# Reading a Nanobody Interface, One Swap at a Time

The surface in question is a mixed one: a helix carrying aromatic residues and arginines, the loop that follows it, and a neighboring patch of strands where acidic, basic and oily side chains sit close together. It belongs to a DUF4440 domain-containing protein from *Lysobacter enzymogenes*. The binder laid across it is a nanobody, which uses all three of its CDR loops. Everything here, structures and outcomes alike, was computed; nothing was measured in the lab.

Target sequence: MNPTDPFFCEIVDTLAEIEYWLSGRAGNDALAPLLARFADAFSMISLSGDALDRAQIERFFRAGFGARPGLRIAIDEVRPLCAWDGGAALAYREIQTHGAGEPDVRRSTVVFERDDAGRIRWLRLHETAATP

Starting nanobody: DVQLVESGGGLVQPGGSLRLSCAASGDTSRINEMGWYRQAPGKQRELVATISRNGLIHYADSVKGRFTISRDNAKNTVYLQMNSLRPEDTAVYYCNAAGLTDLFEVEDYWGQGTLVTVSS

Backbone model:
């Protein structure tokens, strides 16, 4: 995928901010910009199969500040699925490592929308556990 | 398991103060956030204040400037100092403790609640 594609960049940028937040390397003022990346109507299916809304994602990030010291997040296998004027859907693989432990791998499908200002917002996320 | 024990509730006049405390015990190693929620009769439970192990604090708008949350990490204890109390603060106050599981999902624990009544 083209590394200057704005949807690719949004995935990379958001996961980097999540990494910094959960590992405790972010400043306290980083929560609001992180949450702003998610649409008001955001929803997801988590690894456990639970349905989560935007308020629950806010709770996840608040509860998780600094909860995973040493967390590193990498992505690969980014594939565009479809695109339209108001958004896009993509798939990617996410690899999380925590020091010397076994990596946690997941495969995700994301749907993005553009707001009135043309900003890319996470609208829907579905995650499934994968083998490393 | 995590057990949460609240204390400090009671009856107080408008303008008065109370201090709640909540001690967590058991397997507390994954707890990262502690805080207080409240529920008035006939209403939904609402966030009051939270504090993370690293000191990140959040307050509901309705209590900013009047309530102060603090935490003693060595004792796994969270405190809520409630000043300038109003009748609308009357509720059962619940302690909450939360952390992320190995799958990065929130795991919550709740106390049984302590009643705060603000009335003349």

Residues are numbered sequentially along each chain, so the nanobody numbers do not follow an antibody scheme. Each mutant was compared with the current lead, at first the starting design, and replaced it only if predicted to bind better.

## CDR2 against the helices

The first swap was Leu56→Asn, in CDR2. Leu56 packed against the target's Trp21, Asn28 and Phe65, a largely nonpolar setting. Swap in Asn56 and the binder ended up weaker, by the model's estimate, so the lead stayed as it was. The asparagine hydrogen-bonded to the target's Asn28 and still touched Phe65, but contact with Trp21 was gone. A polar side chain probably repaid too little of the lost oily contact.

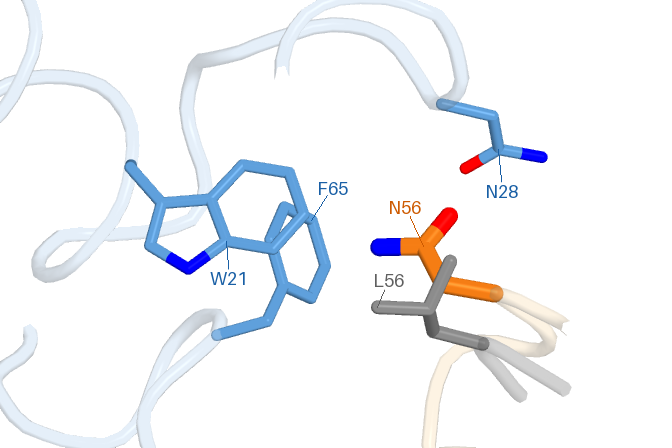
Leu56→Asn in CDR2, with the target's Trp21, Asn28 and Phe65. The close-ups each come from a single predicted structure, whose polar contacts are dashed; the text goes by what most predictions agree on, which may be fewer bonds.

## Along CDR3, and a stop in CDR1

Next came a double mutant in CDR3, Thr101→Val + Val106→Leu. Thr101 held the target's Arg68 through a backbone hydrogen bond, while Val106 packed on Arg59, Phe60 and Ala63. Relative to the current lead, the pair seemed to favor complex formation with the target in the model, and it became the new lead. Leu106 kept all three of its predecessor's contacts, while Val101 had no steady one. Elsewhere, the binder's Glu33 lost its salt bridges to Arg59 and Arg62, and its Asp102 gained one to Arg106. Leucine's extra bulk may have helped against Phe60, but the two swaps were never separated.

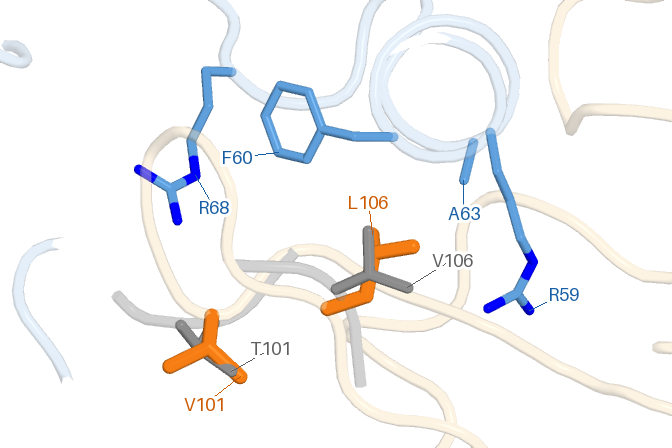
Thr101→Val and Val106→Leu in CDR3, near the target's Arg59, Phe60, Ala63 and Arg68.

Thr28→Val followed, in CDR1, at a position with no steady contact with the target. From what the model said, this swap likely enhanced binding, and it was carried forward. Val28 touched nothing on the target either. The backbone of the binder's Leu100 regained a hydrogen bond to Arg68, but the contacts do not really explain the gain.

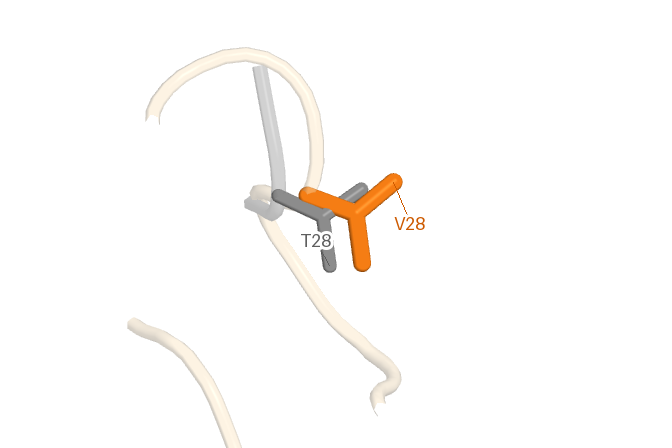
Thr28→Val in CDR1, where no target residue lies close enough to be drawn.

## Two leucines and the Arg59 neighborhood

The next mutant enlarged two leucines at once: Leu56→Phe + Leu100→Phe. Leu56 packed on the target's Trp21, Asn28, Arg62 and Phe65; Leu100, in CDR3, packed on Phe60, Gly64, Ala67 and Arg68, with a backbone hydrogen bond to Arg68. When the pair was introduced into the current lead, predicted binding to the target was greatly weakened, and the lead was kept. The model could not place either phenylalanine with confidence. Perhaps the larger rings did not fit, though the result cannot be pinned on one of them.

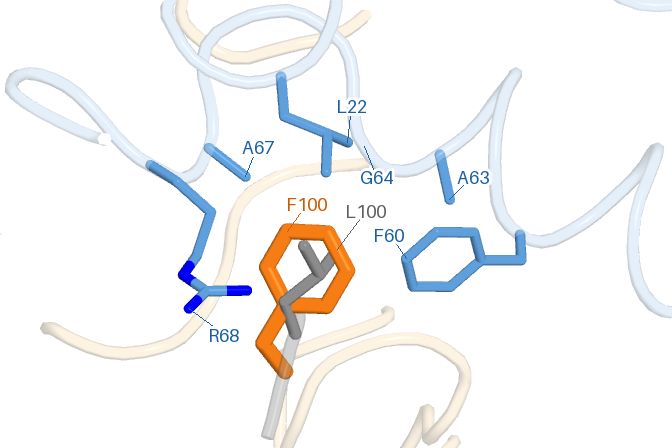
Leu100→Phe in CDR3, with the target's Leu22, Phe60, Ala63, Gly64, Ala67 and Arg68.

Asp108→Tyr tested the far end of CDR3, where Asp108 formed a salt bridge with the target's Arg59. Swap in Tyr108 and the binder ended up weaker, according to the prediction; the lead did not change. The tyrosine still packed on Arg59, and Glu33 regained salt bridges to Arg59 and Arg62. Even so, losing the negative charge at 108 may have cost more than the ring returned.

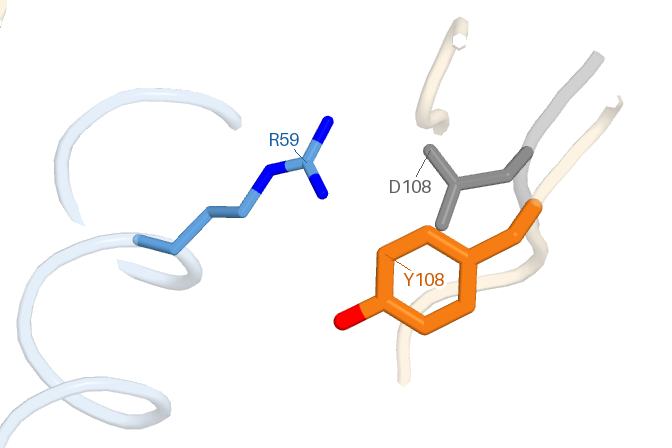
Asp108→Tyr at the end of CDR3, facing the target's Arg59.

Asn96→Glu probed the same arginine from the start of CDR3. Asn96 made only a light, passing contact with Arg59. Relative to the current lead, the swap seemed to disfavor complex formation with the target in the model, and it was set aside. Yet Glu96 did form a salt bridge with Arg59, and the binder's His58 gained a hydrogen bond to Arg62. The contacts alone do not account for the loss.

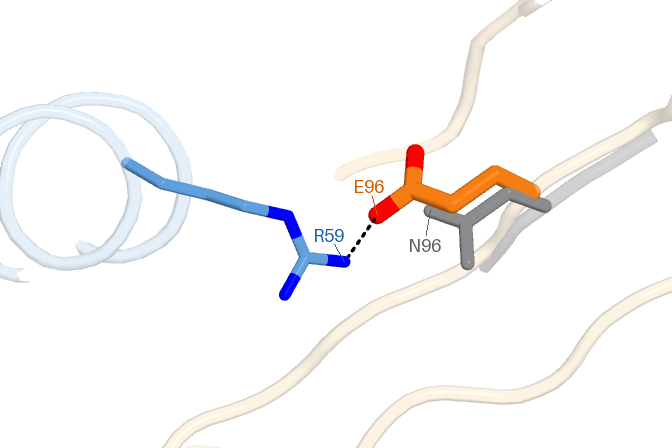
Asn96→Glu at the start of CDR3, beside the target's Arg59.

## The tip of CDR3 on the strands

Phe104→Thr changed a large aromatic residue that packed on the target's Met44, Ile57, Phe60 and Phe61. From what the model said, the swap likely diminished binding, and severely, so the lead stood. Thr104 only grazed its surroundings, among them Ser46, Leu47 and Phe60. A small, partly polar side chain probably cannot fill the space a phenyl ring occupied.

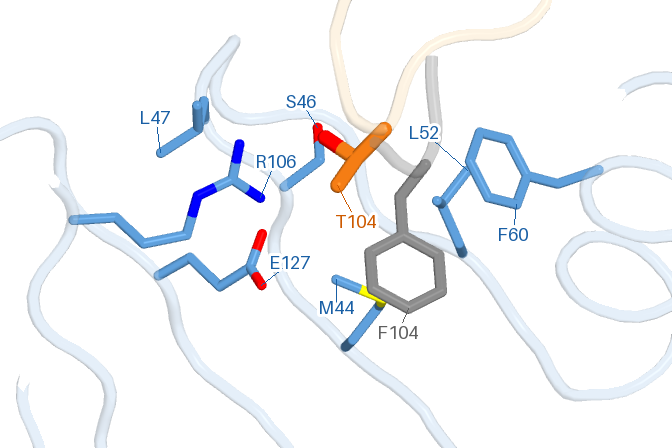
Phe104→Thr near the target's Met44, Ser46, Leu47, Leu52, Phe60, Arg106 and Glu127.

One residue earlier, Leu103→Lys replaced a leucine that packed on the target's Phe60. When Lys103 was introduced into the current lead, predicted binding was weakened, and the design went no further. The lysine found salt bridges to Glu94 and Glu127 and packed on Ile18, but it also sat close to the like-charged Arg106. That repulsion, with the loss of Phe60, may have offset the new salt bridges.

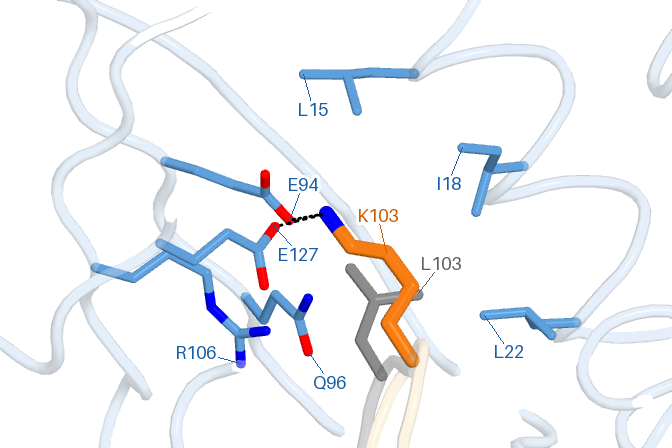
Leu103→Lys among the target's Leu15, Ile18, Leu22, Glu94, Gln96, Arg106 and Glu127.

Asp102→Ser came next. Asp102 formed a salt bridge with the target's Arg106 but lay near the target's own Asp104, a like charge. Swap in Ser102 and the binder ended up stronger, the model predicted, making this the new lead. Ser102 touched the target only lightly, while the backbone of Leu103 gained a hydrogen bond to Arg106. Relief from the clash of negative charges could explain the improvement.

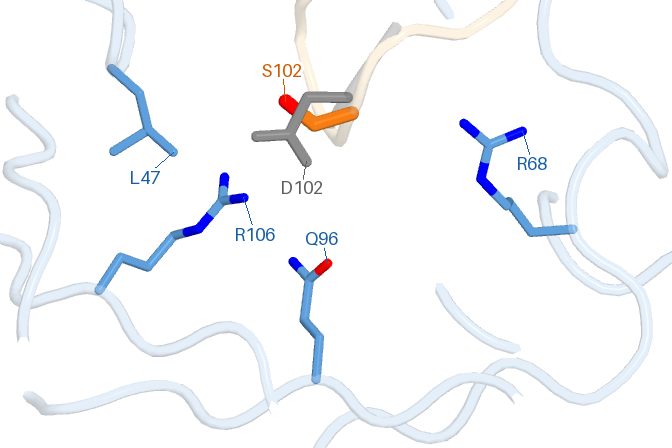
Asp102→Ser in CDR3, with the target's Leu47, Arg68, Gln96 and Arg106.

## CDR1 and the oily core of CDR3

Glu33→Tyr turned to CDR1, where Glu33 now packed on the target's Ala63. Relative to the current lead, it seemed to disfavor complex formation with the target strongly, in the model's view, and was not kept. Tyr33 packed on both Arg62 and Ala63, so the contacts offer no clear reason. One possibility is that a negative charge is useful near the target's arginines even without a settled salt bridge.

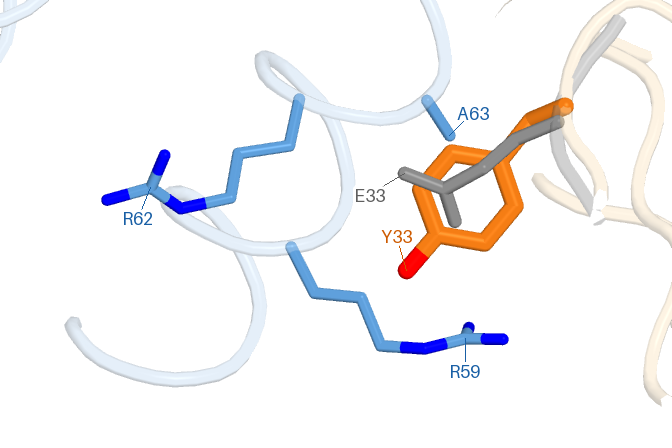
Glu33→Tyr in CDR1, near the target's Arg59, Arg62 and Ala63.

Phe104→Val revisited the CDR3 tip with a nonpolar but smaller residue. Phe104 by now packed on Met44, Ile57, Phe60, Phe61, Leu125 and Glu127 of the target. From what the model said, Val104 likely diminished binding by a wide margin, and the lead held. The valine made only glancing contacts, including with Phe60 and Arg106. Being nonpolar was apparently not enough; size seems to matter here.

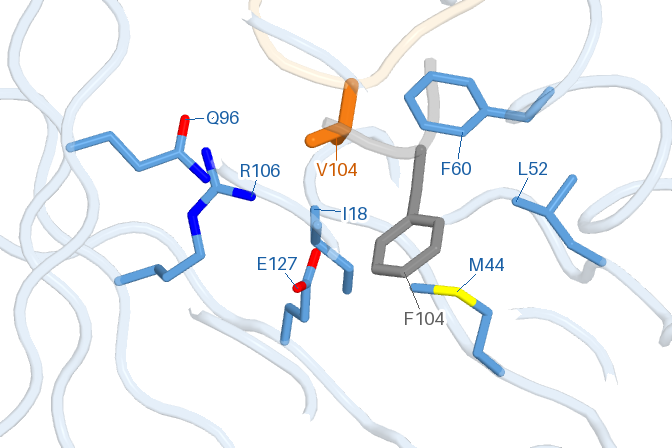
Phe104→Val near the target's Ile18, Met44, Leu52, Phe60, Gln96, Arg106 and Glu127.

Leu100→Gly removed a side chain that packed on the target's Phe60, Ala67 and Arg68, at a residue whose backbone also hydrogen-bonded to Arg68. When Gly100 was introduced into the current lead, predicted binding was greatly weakened, and the lead remained. The model gave no trustworthy placement for the glycine. With no side chain, it has nothing to pack against Phe60.

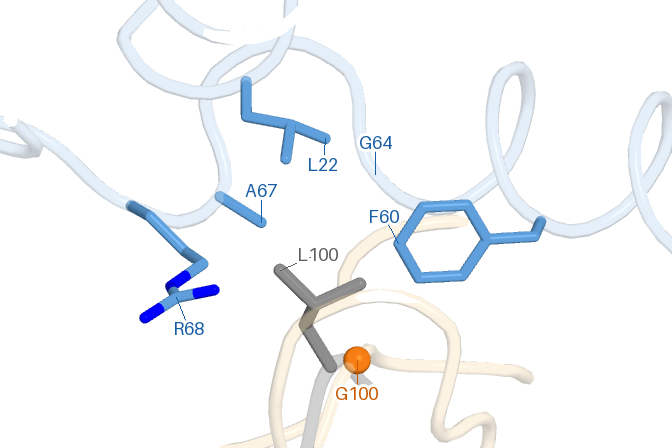
Leu100→Gly in CDR3, with the target's Leu22, Phe60, Gly64, Ala67 and Arg68.

## Across CDR2 to the loop after the helix

Another double mutant, Thr50→Ile + Val101→Asp, spanned CDR2 and CDR3. Thr50 only brushed the target's Arg62, and Val101 offered Arg68 a backbone hydrogen bond. Swap in both and the binder ended up far weaker by prediction, leaving the lead in place. Ile50 packed on Arg62, but Asp101 had no steady contact, and the whole binder shifted, with Leu56 losing Arg62 and Phe65. Which swap was responsible remains open.

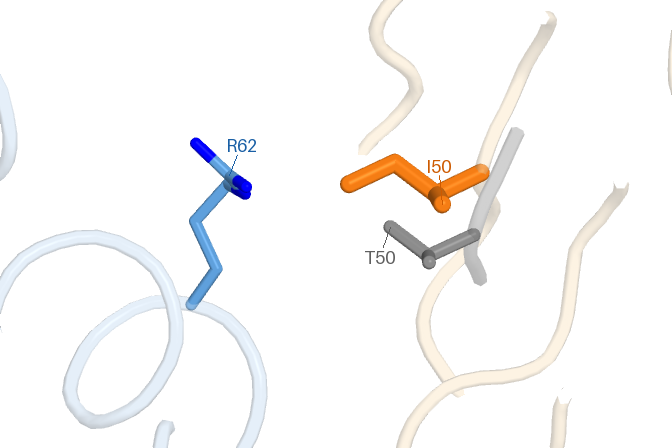
Thr50→Ile in CDR2, facing the target's Arg62.

Asn32→Gln lengthened a CDR1 side chain that hydrogen-bonded to the backbone of the target's Ala63 and Phe65 and packed on Ala67. Relative to the current lead, it seemed to leave complex formation with the target unaffected, as far as the model could tell, so the lead was retained. Gln32 kept the Ala67 contact but lost both hydrogen bonds. New contacts elsewhere, such as a salt bridge from Glu33 to Arg59, may have compensated.

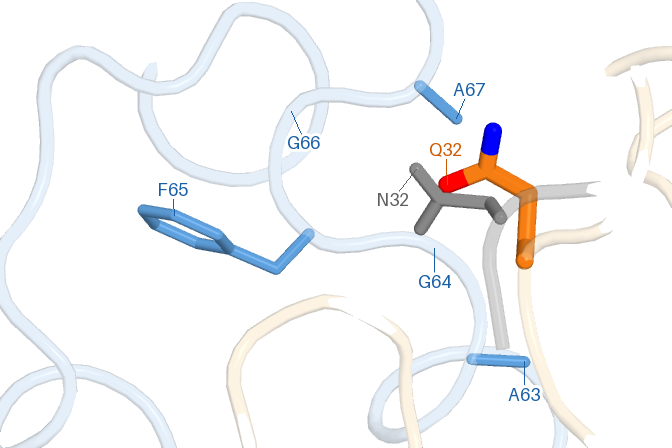
Asn32→Gln in CDR1, along the target's Ala63, Gly64, Phe65, Gly66 and Ala67.

## Return to positions 103 and 102

Leu103→Asp put a negative charge where leucine packed on the target's Phe60, with its backbone hydrogen-bonded to Arg106. From what the model said, the swap likely diminished binding severely, and it was dropped. Asp103 did pair with Arg106, but it sat close to the like-charged Glu127. Repulsion there, and the lost packing on Phe60, probably outweighed the salt bridge.

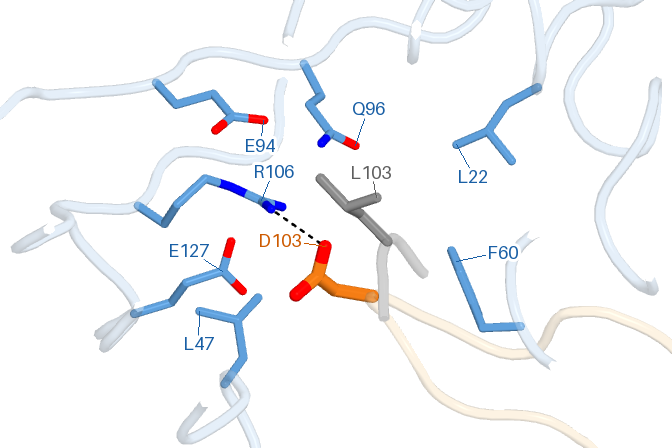
Leu103→Asp among the target's Leu22, Leu47, Phe60, Glu94, Gln96, Arg106 and Glu127.

Glu33→Leu + Leu103→Tyr changed two positions seen before. Glu33 packed on the target's Ala63; Leu103 held Phe60 and, through its backbone, Arg106. When the pair was introduced into the current lead, predicted binding was greatly weakened, and the lead stayed. Leu33 packed on Arg62 and Ala63, and Tyr103 on Gln96 and Arg106 instead of Phe60. The lost Phe60 contact may have contributed, but the two effects cannot be separated.

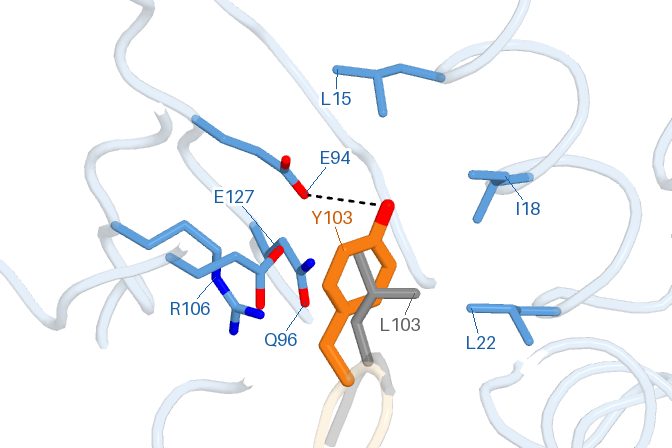
Leu103→Tyr near the target's Leu15, Ile18, Leu22, Glu94, Gln96, Arg106 and Glu127.

The last mutant was His58→Tyr + Ser102→Asp. His58 packed on the target's Arg62, and Ser102 made only light contacts. Swap in both and the binder ended up weaker, on the model's reading, so the lead stood. Tyr58 still packed on Arg62, while Asp102 restored both the salt bridge to Arg106 and the crowding against the target's Asp104. That like charge may again have been the problem, though His58→Tyr could have played a part.

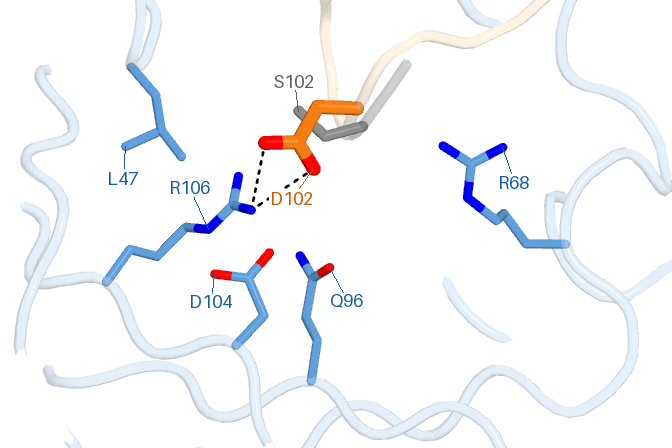
Ser102→Asp in CDR3, with the target's Leu47, Arg68, Gln96, Asp104 and Arg106.

The best design overall was therefore the one carrying Thr28→Val, Thr101→Val, Asp102→Ser and Val106→Leu, predicted to bind far better than the starting nanobody.

Final nanobody: DVQLVESGGGLVQPGGSLRLSCAASGDVSRINEMGWYRQAPGKQRELVATISRNGLIHYADSVKGRFTISRDNAKNTVYLQMNSLRPEDTAVYYCNAAGLVSLFELEDYWGQGTLVTVSS

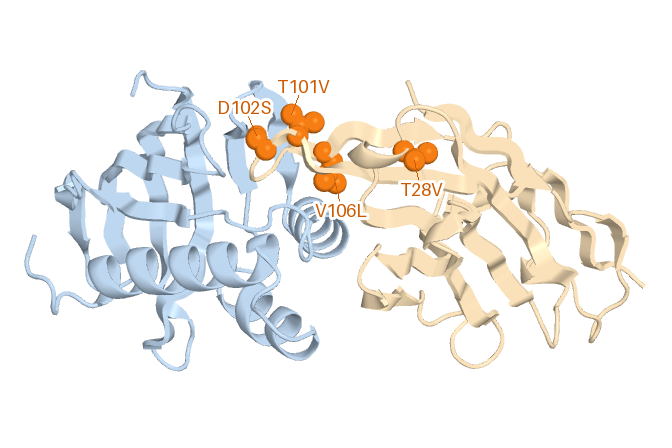
The whole final complex, target pale blue and binder pale orange, with the side chains that differ from the start shown as orange spheres.

## What this target wants from a binder

The predictions favor an oily CDR3 core. Position 104 wants a full-sized aromatic, since both threonine and valine fell far short. Position 100 wants leucine: glycine alone did badly, and phenylalanine failed in company with another swap. Position 103 also favors leucine over either charge, even though lysine and aspartate both found salt bridges; tyrosine was tried only in a pair. In CDR2, position 56 favors a nonpolar side chain over asparagine, with phenylalanine untested alone.

Around the arginines, the predictions favor keeping the acids at 108 and 33, though leucine at 33 was never isolated. Adding another acid at 96 did not help. At 102, a small neutral serine looks better than aspartate, which faces the target's Asp104. Position 32 tolerates glutamine. Leu106 and Val101 succeeded together, so their shares are unknown, and the benefit of Val28 has no visible contact behind it.

The thing to avoid is trading a well-packed oily residue for a single new salt bridge or hydrogen bond, particularly where a like charge waits nearby.